Engineer: Which surface does this minibinder cover? Its target is a cyclic nucleotide-binding domain-containing protein from a Chloroflexota bacterium.

The target sequence is: MPDPKVDRLAQVPLFAKCSKRDLEFLASRVDEVSLKPGHTLIREGQPTDSFFILMTGNVQVTRAGKPAARLGPGEFVGEIGMLDRGPATATVIADGPVNAMVLSHTQFSDAIRGNPSLALPVMAAMAERLRANALA

The 75-residue binder starts as: MTEEEIKEENKRLLRGLIPLINEGINSFDPEQKEEVVKIIEKVFKEYFEEHPERFLPALKEEKEQLEELVKKLKQ

Backbone model:
């Protein structure tokens, strides 16, 4: 029987270049969570312990108490603090019901080490963030 | 975001790219190496060249590290 989690991961743009074998490995390493409206996924200034990939729903991103972005399905949060083990750069709150996939530090590191090609879409998203910040 | 917040985030983003590249540099195939080089070159054009006065002094070390990684990727 096909793994529904693998099928859902295959739909995520971040994993567009992953083989089926890589998606199966990733599916064994990630957890899926359902979050209620108002749930805080990430709190600015706290250690970043999770990387979230949004599957359904939207999140509100704030920095220093001010709205900074609203993110939806296919987007992710937590990458900066996950990479440098530093404090979260923003607060991320579920803006309505959210389904997301979540990776711990170990799960993120294992996924990248096991399939270095996963680093490419993360790098591309980070470069796009730099561009957006330059235009801000 | 304030200018200081943007500067700090950009510093962390650039610093984060380096370990991602290093994790895969010995495993990337030629097509993947080309894609990584394109990403780094886009950062150089869109960030260092187009907005140099705002960010360049704070990110000199990161810029130099990325230049070295491009050399390795092109070998």
């Amino acid at each position: 029987m096909p793994d529904p989690k693998v099928d859902r991961l295959a739909q995520v743009p971040l994993f567009a270049k992953c083989s089926k074998r890589d998606l199966e490995f990733l599916a064994s390493r990630v957890d899926e969570v359902s979050l209620k409206p108002g749930h805080t996924l990430i709190r600015e200034g706290q250690p970043t312990d999770s990387f979230f990939i949004l599957m359904t729903g939207n999140v509100q991103v704030t920095r220093a108490g001010k709205p900074a972005a609203r993110l939806g399905p296919g987007e992710f949060v937590g990458e900066i603090g996950m990479l440098d083990r530093g404090p979260a750069t923003a607060t991320v709150i579920a803006d309505g019901p959210v389904n997301a996939m979540v990776l711990s530090h170990t799960q993120f590191s294992d996924a990248i080490r096991g399939n270095p090609s996963l680093a490419l879409p993360v790098m591309a998203a980070m470069a796009e963030r730099l561009r957006a910040n330059a235009l801000a | 975001m304030t200018e200081e917040e943007i500067k700090e985030e950009n510093k962390r983003l650039l610093r984060g790219l380096i370990p991602l590249i290093n994790e895969g540099i010995n495993s990337f195939d030629p097509e993947q190496k080309e894609e990584v080089v394109k990403i780094i070159e886009k950062v150089f054009k869109e960030y260092f060249e187009e907005h140099p006065e705002r960010f360049l002094p704070a990110l000199k070390e990161e810029k130099e590290q990325l230049e070295e990684l491009v050399k390795k990727l092109k070998q």

Analyst: It covers a mostly helical surface, where the target's Leu120, Met123, Met126 and Leu130 form a hydrophobic strip bordered by polar residues such as Asp84, Arg113, Arg129 and Asn133. The binder's first two helices lie against it. All structures and binding changes here are computed predictions, with no laboratory measurement behind them.

Engineer: What does H51M do, in the loop after the binder's second helix?

Analyst: Predicted binding stays about the same, so His51 remains. The histidine rests against target Ala134, whereas methionine finds no lasting partner, which suggests that this contact matters little.

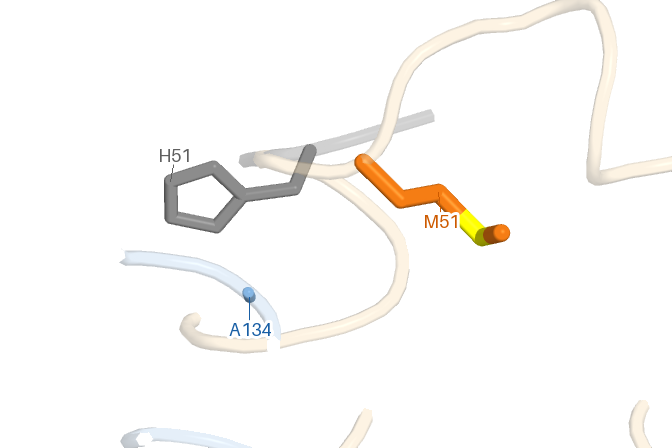
H51M is shown by target Ala134, with the old side chain gray, the new one orange and the target blue. Throughout, dashed lines are the polar contacts of just the one model drawn; the text goes by what most predictions agree on, which may be fewer bonds.

Engineer: And N10L, in the first helix?

Analyst: It is predicted to weaken binding greatly. Binder Asn10 lies against target Leu130 and hydrogen-bonds to Asn133. Leucine's side chain cannot make that bond, though the mutant cannot be placed reliably enough to confirm this explanation.

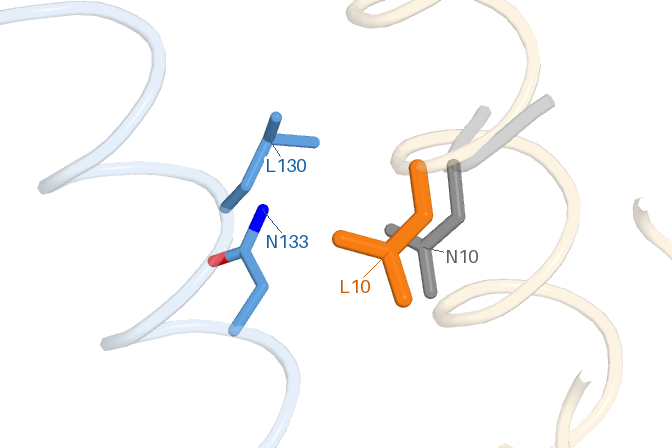
N10L is shown with target Leu130 and Asn133.

Engineer: How about L20I, further along that helix?

Analyst: This mutant is predicted to bind worse. Binder Leu20 nestles among target Leu83, Ala119, Val122 and Met123, and isoleucine trades Val122 for Met126. Both side chains are hydrophobic, so branching nearer the backbone may fit less well in this version of the binder.

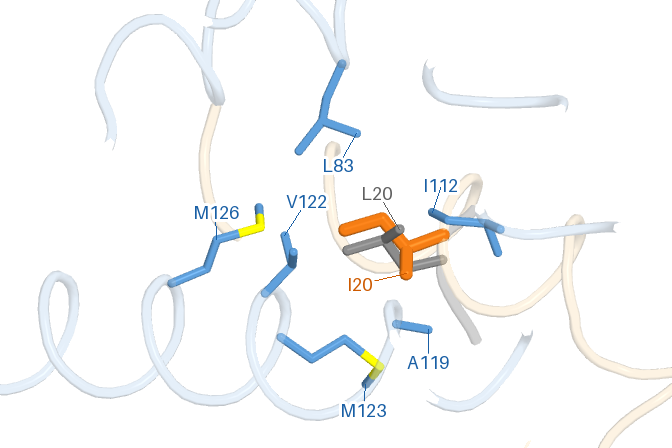
L20I appears among target Leu83, Ala119, Val122, Met123 and Met126.

Engineer: What happens with L13D, also in the first helix?

Analyst: Binding is predicted to weaken sharply. Binder Leu13 contacts target Ile80, Met126, Arg129 and Leu130. Aspartate forms a salt bridge with Arg129 but loses Ile80 and Met126, while binder Glu9 loses its bonds to target Arg129 and Asn133. The new charge pair probably cannot repay those losses.

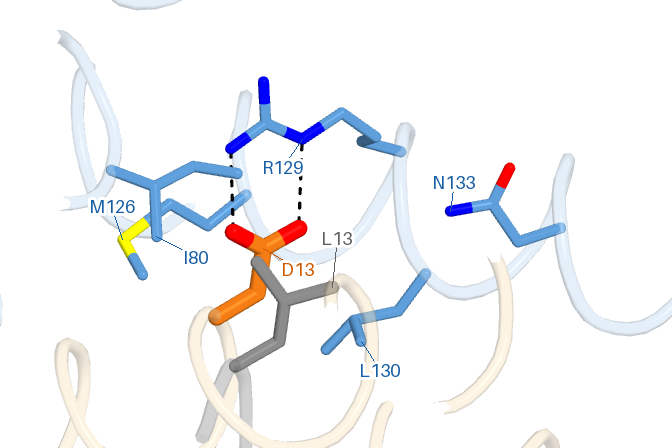
L13D is drawn with target Ile80, Met126, Arg129 and Leu130.

Engineer: And next door, R12H?

Analyst: There is little predicted change, so Arg12 stays. It touches target Ile80, Gly86 and Pro87, forms a salt bridge with Asp84 and hydrogen-bonds to the Pro87 backbone. Histidine keeps Ile80 and hydrogen-bonds to Asp84, which apparently suffices.

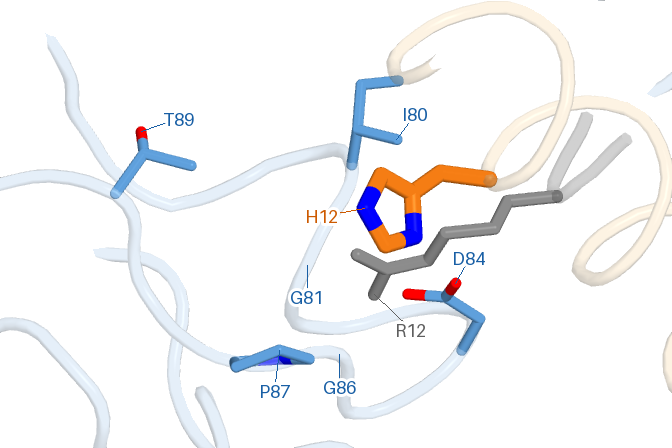
R12H is shown beside target Ile80, Asp84, Gly86 and Pro87.

Engineer: What about S27W, in the loop after the first helix?

Analyst: It is predicted to bind worse. Serine and tryptophan both meet only target Pro116, so the large ring gains no partner, and binder Val36 loses target Leu120. The bulk may disturb nearby packing.

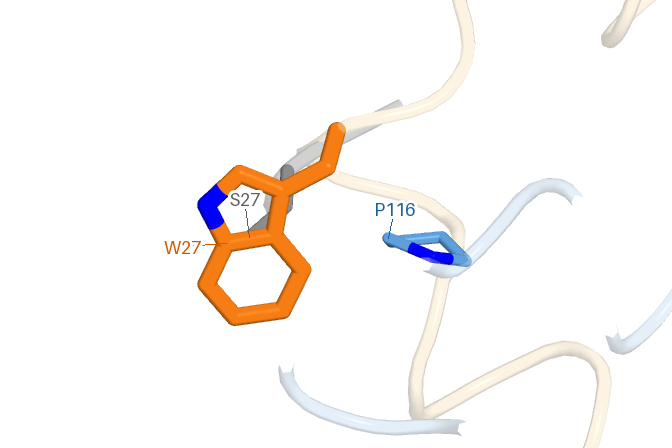
S27W appears with target Pro116.

Engineer: How does L17A fare, in the middle of the first helix?

Analyst: The substitution is predicted to weaken binding. Binder Leu17 sits against target Met123 and Met126, but alanine only grazes Met126, probably leaving part of the hydrophobic strip uncovered.

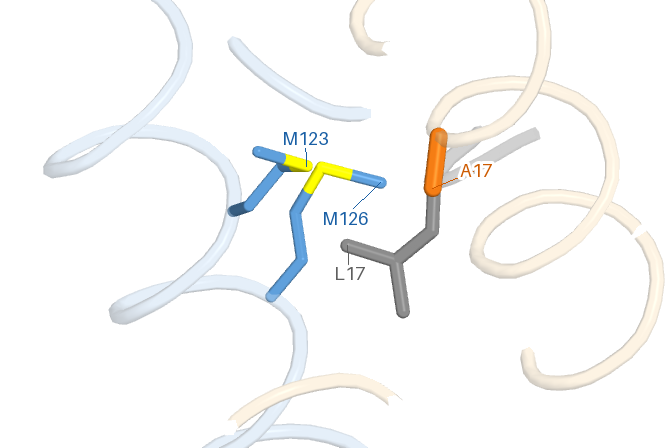
L17A is drawn with target Met123 and Met126.

Engineer: What does N10W do?

Analyst: This mutant is predicted to bind far worse. As with leucine, there is no trustworthy arrangement to inspect. Both results fit a need for a compact polar side chain beside target Leu130 and Asn133.

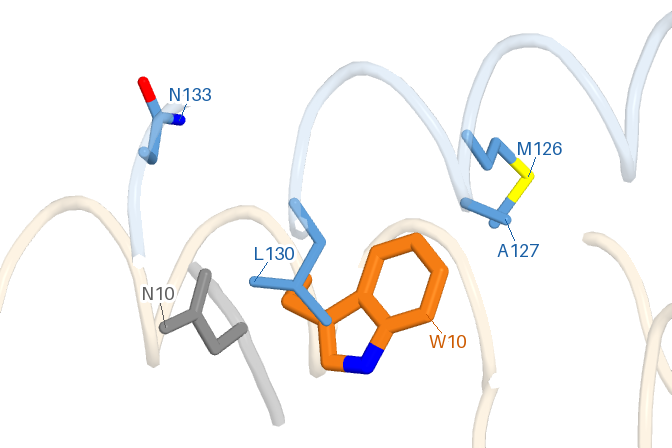
N10W is shown with target Met126, Ala127, Leu130 and Asn133.

Engineer: And E23A, late in the first helix?

Analyst: It is predicted to strengthen binding, and this mutant becomes the best design so far. Binder Glu23 contacts target Ile112 and forms a salt bridge with Arg113, while alanine just brushes Ile112 and Pro116. The contacts don't explain the gain, though holding a charge against hydrophobic Ile112 may cost more than the bridge returns.

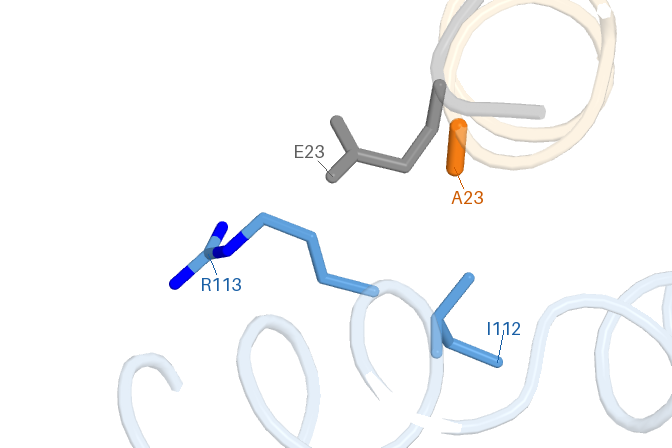
E23A appears beside target Ile112 and Arg113.

Engineer: Building on that, what about G16F+I39M, in the first and second helices?

Analyst: Together they are predicted to weaken binding greatly. Binder Gly16 scarcely reaches target Leu83 and Met126, while phenylalanine presses against both and Phe108. At binder position 39, methionine keeps target Met123 but loses Ala124. Binder Glu9 also loses its bridge to target Arg63, and binder Arg12 its bond to target Pro87. The ring might wedge the surfaces apart, but neither substitution can be blamed alone.

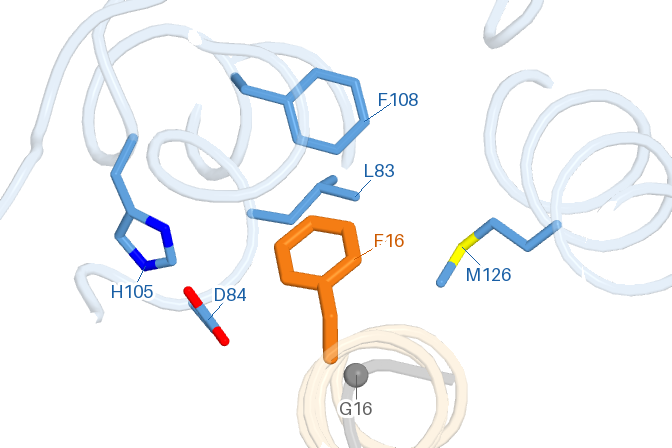
G16F is drawn with target Leu83, Phe108 and Met126.

Engineer: How does L20I+A23S compare?

Analyst: It is predicted to bind far worse than the best design so far. Binder Ile20 gives up target Val122 and adds Ile112 and Met126, while binder Ser23 only skims target Ile112 and Arg113. A polar group may be unwelcome at position 23, but the pair doesn't separate that effect from the isoleucine's.

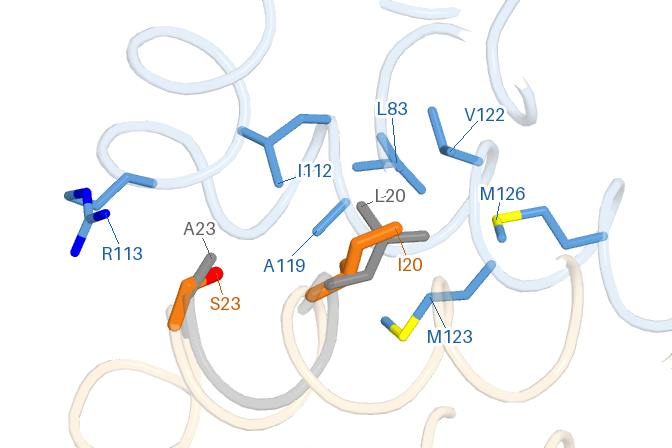
L20I+A23S is shown with target residues including Ile112, Arg113, Val122 and Met126.

Engineer: What about Y47L, in the second helix?

Analyst: Binding is predicted to strengthen, so Y47L joins E23A. Binder Tyr47 leans on target Leu130, whereas leucine makes only glancing contact with Leu130 and Ala134. Binder Phe55 replaces His51 against target Ala134, and binder Lys42 is no longer near the like-charged target Arg131. The smaller side chain may let this end settle with less repulsion.

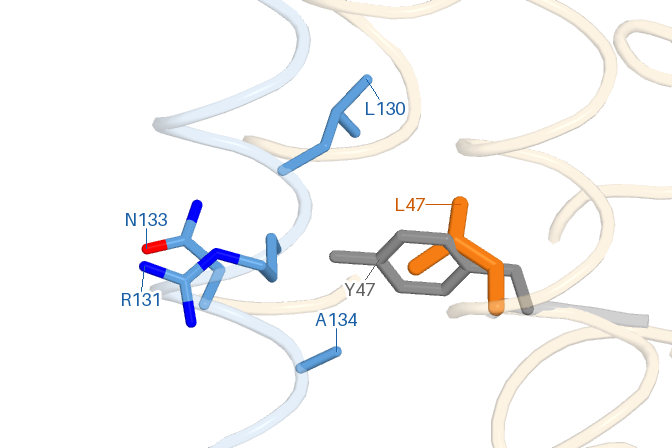
Y47L appears with target Leu130, Arg131, Asn133 and Ala134.

Engineer: And K7L+L20I, both in the first helix?

Analyst: The pair is predicted to bind better, and both are carried forward. Neither lysine nor leucine at binder position 7 holds a target contact. Binder Ile20 loses target Val122 but gains Phe108 and Ile112. Nearby, binder Pro19 meets target His105 and binder Ala23 settles against target Ser109 and Ile112, while contacts with target Arg63 disappear. The helix seems to sit differently. Since L20I alone hurt the starting design, its effect may depend on the surrounding sequence, and neither substitution earns the credit alone.

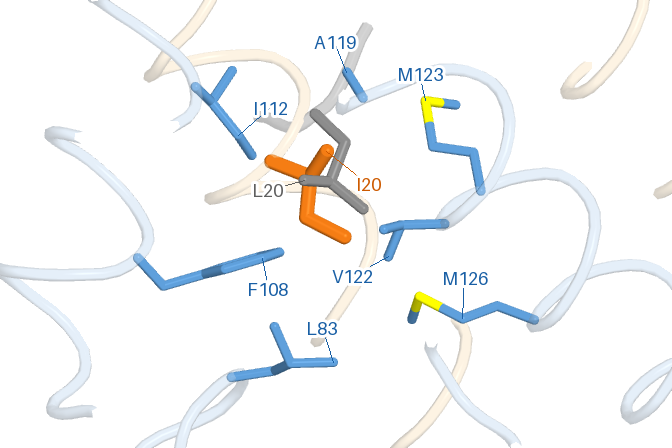
L20I is drawn with target residues including Phe108, Ile112, Val122 and Met123.

Engineer: What does E46Y do, in the second helix?

Analyst: It is predicted to weaken binding severely. Binder Glu46 lies against target Arg131 and forms a salt bridge with it, and tyrosine keeps only the packing. The binder also loses the contacts of its Pro19, Ala23 and Leu47 with target His105, Ser109 and Leu130, respectively, so the bulky ring may shift the whole interface.

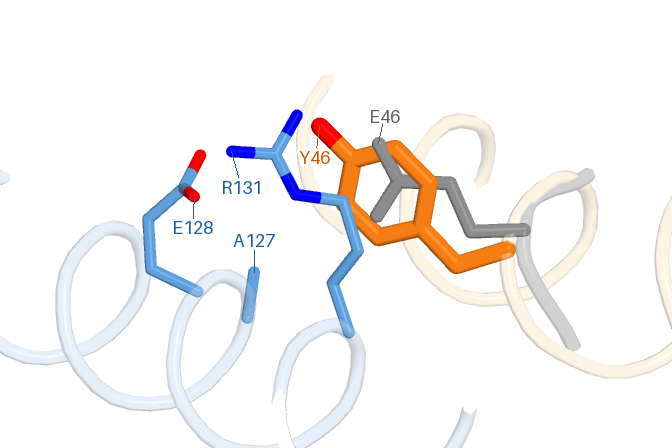
E46Y is shown by target Ala127, Glu128 and Arg131, with the old binder overlaid on the new pose.

Engineer: How about P19N, in the first helix?

Analyst: This mutant is predicted to bind better and becomes the best design so far. Asparagine keeps proline's contact with target His105 and adds a hydrogen bond to the Leu83 backbone. Binder Arg12 also gains contacts with target Asp84, Gly86 and Pro87. The added bonds probably help, and removing proline may relieve strain in the helix.

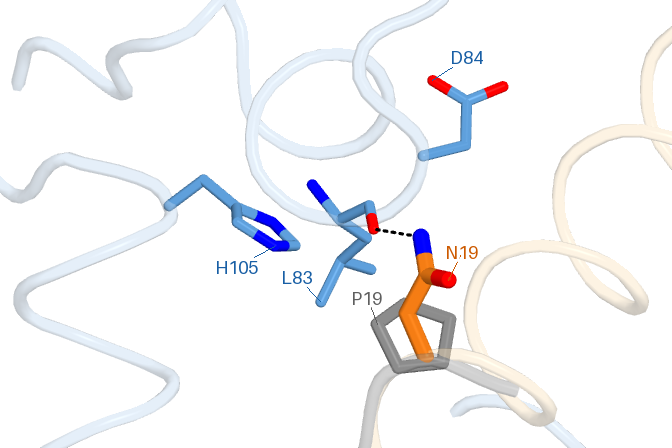
P19N appears with target Leu83, Asp84 and His105.

Engineer: And E46N?

Analyst: Predicted binding is essentially unchanged, so Glu46 stays. In this design, glutamate touches target Arg131 without a salt bridge, and asparagine does likewise. That suggests tyrosine's problem is more its bulk than its lack of charge.

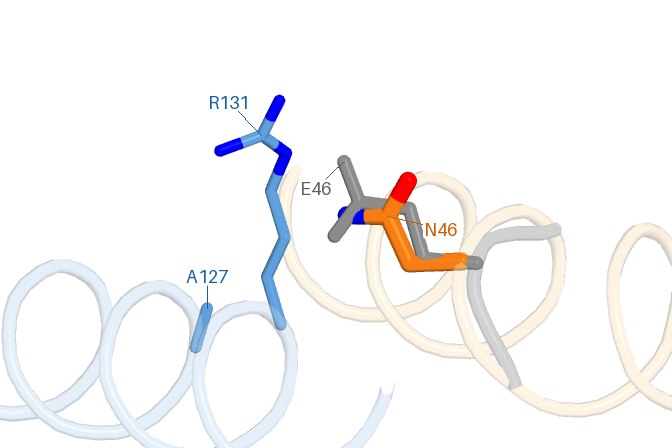
E46N is drawn with target Ala127 and Arg131.

Engineer: Which design is best overall?

Analyst: The one carrying K7L+P19N+L20I+E23A+Y47L is predicted to bind far better than the start, with a confidently modelled interface.

Its sequence is: MTEEEILEENKRLLRGLINIINAGINSFDPEQKEEVVKIIEKVFKELFEEHPERFLPALKEEKEQLEELVKKLKQ

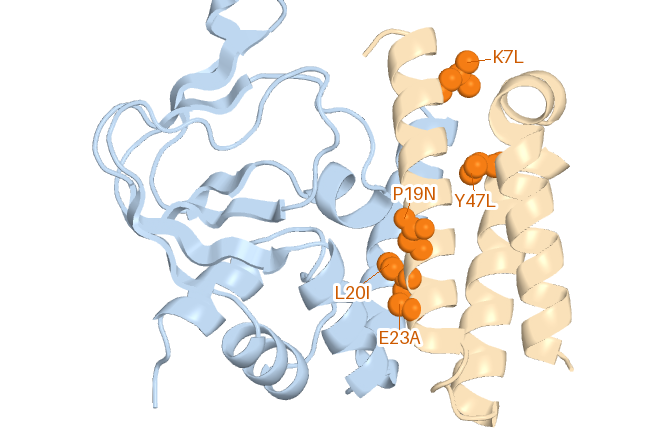
The final complex shows the target in pale blue and the binder in pale orange, with side chains that differ from the start as orange spheres.

Engineer: So what does this target want from a binder?

Analyst: The predictions favor a hydrophobic face, with binder Leu13, Leu17 and Ile20 covering target Leu130, Met126 and Met123, supported by binder Leu14, Ile21, Val36, Ile39 and Val43. Whether leucine or isoleucine suits position 20 appears to depend on the rest of the binder.

Around that face, they favor hydrogen-bonding side chains: binder Asn10 for target Asn133, arginine or histidine at binder position 12 for target Asp84, and binder Asn19 for the backbone of target Leu83. Toward the edges, they prefer the binder's smaller Ala23 and Leu47 to glutamate and tyrosine.

They argue against putting a negative charge at binder position 13, trimming position 17, making position 10 hydrophobic, or adding large rings at 27 or 46. The pairs G16F+I39M and L20I+A23S are also disfavored. A salt bridge alone is a poor guide here, since predicted binding falls with L13D, which makes one, and rises with E23A, which removes one.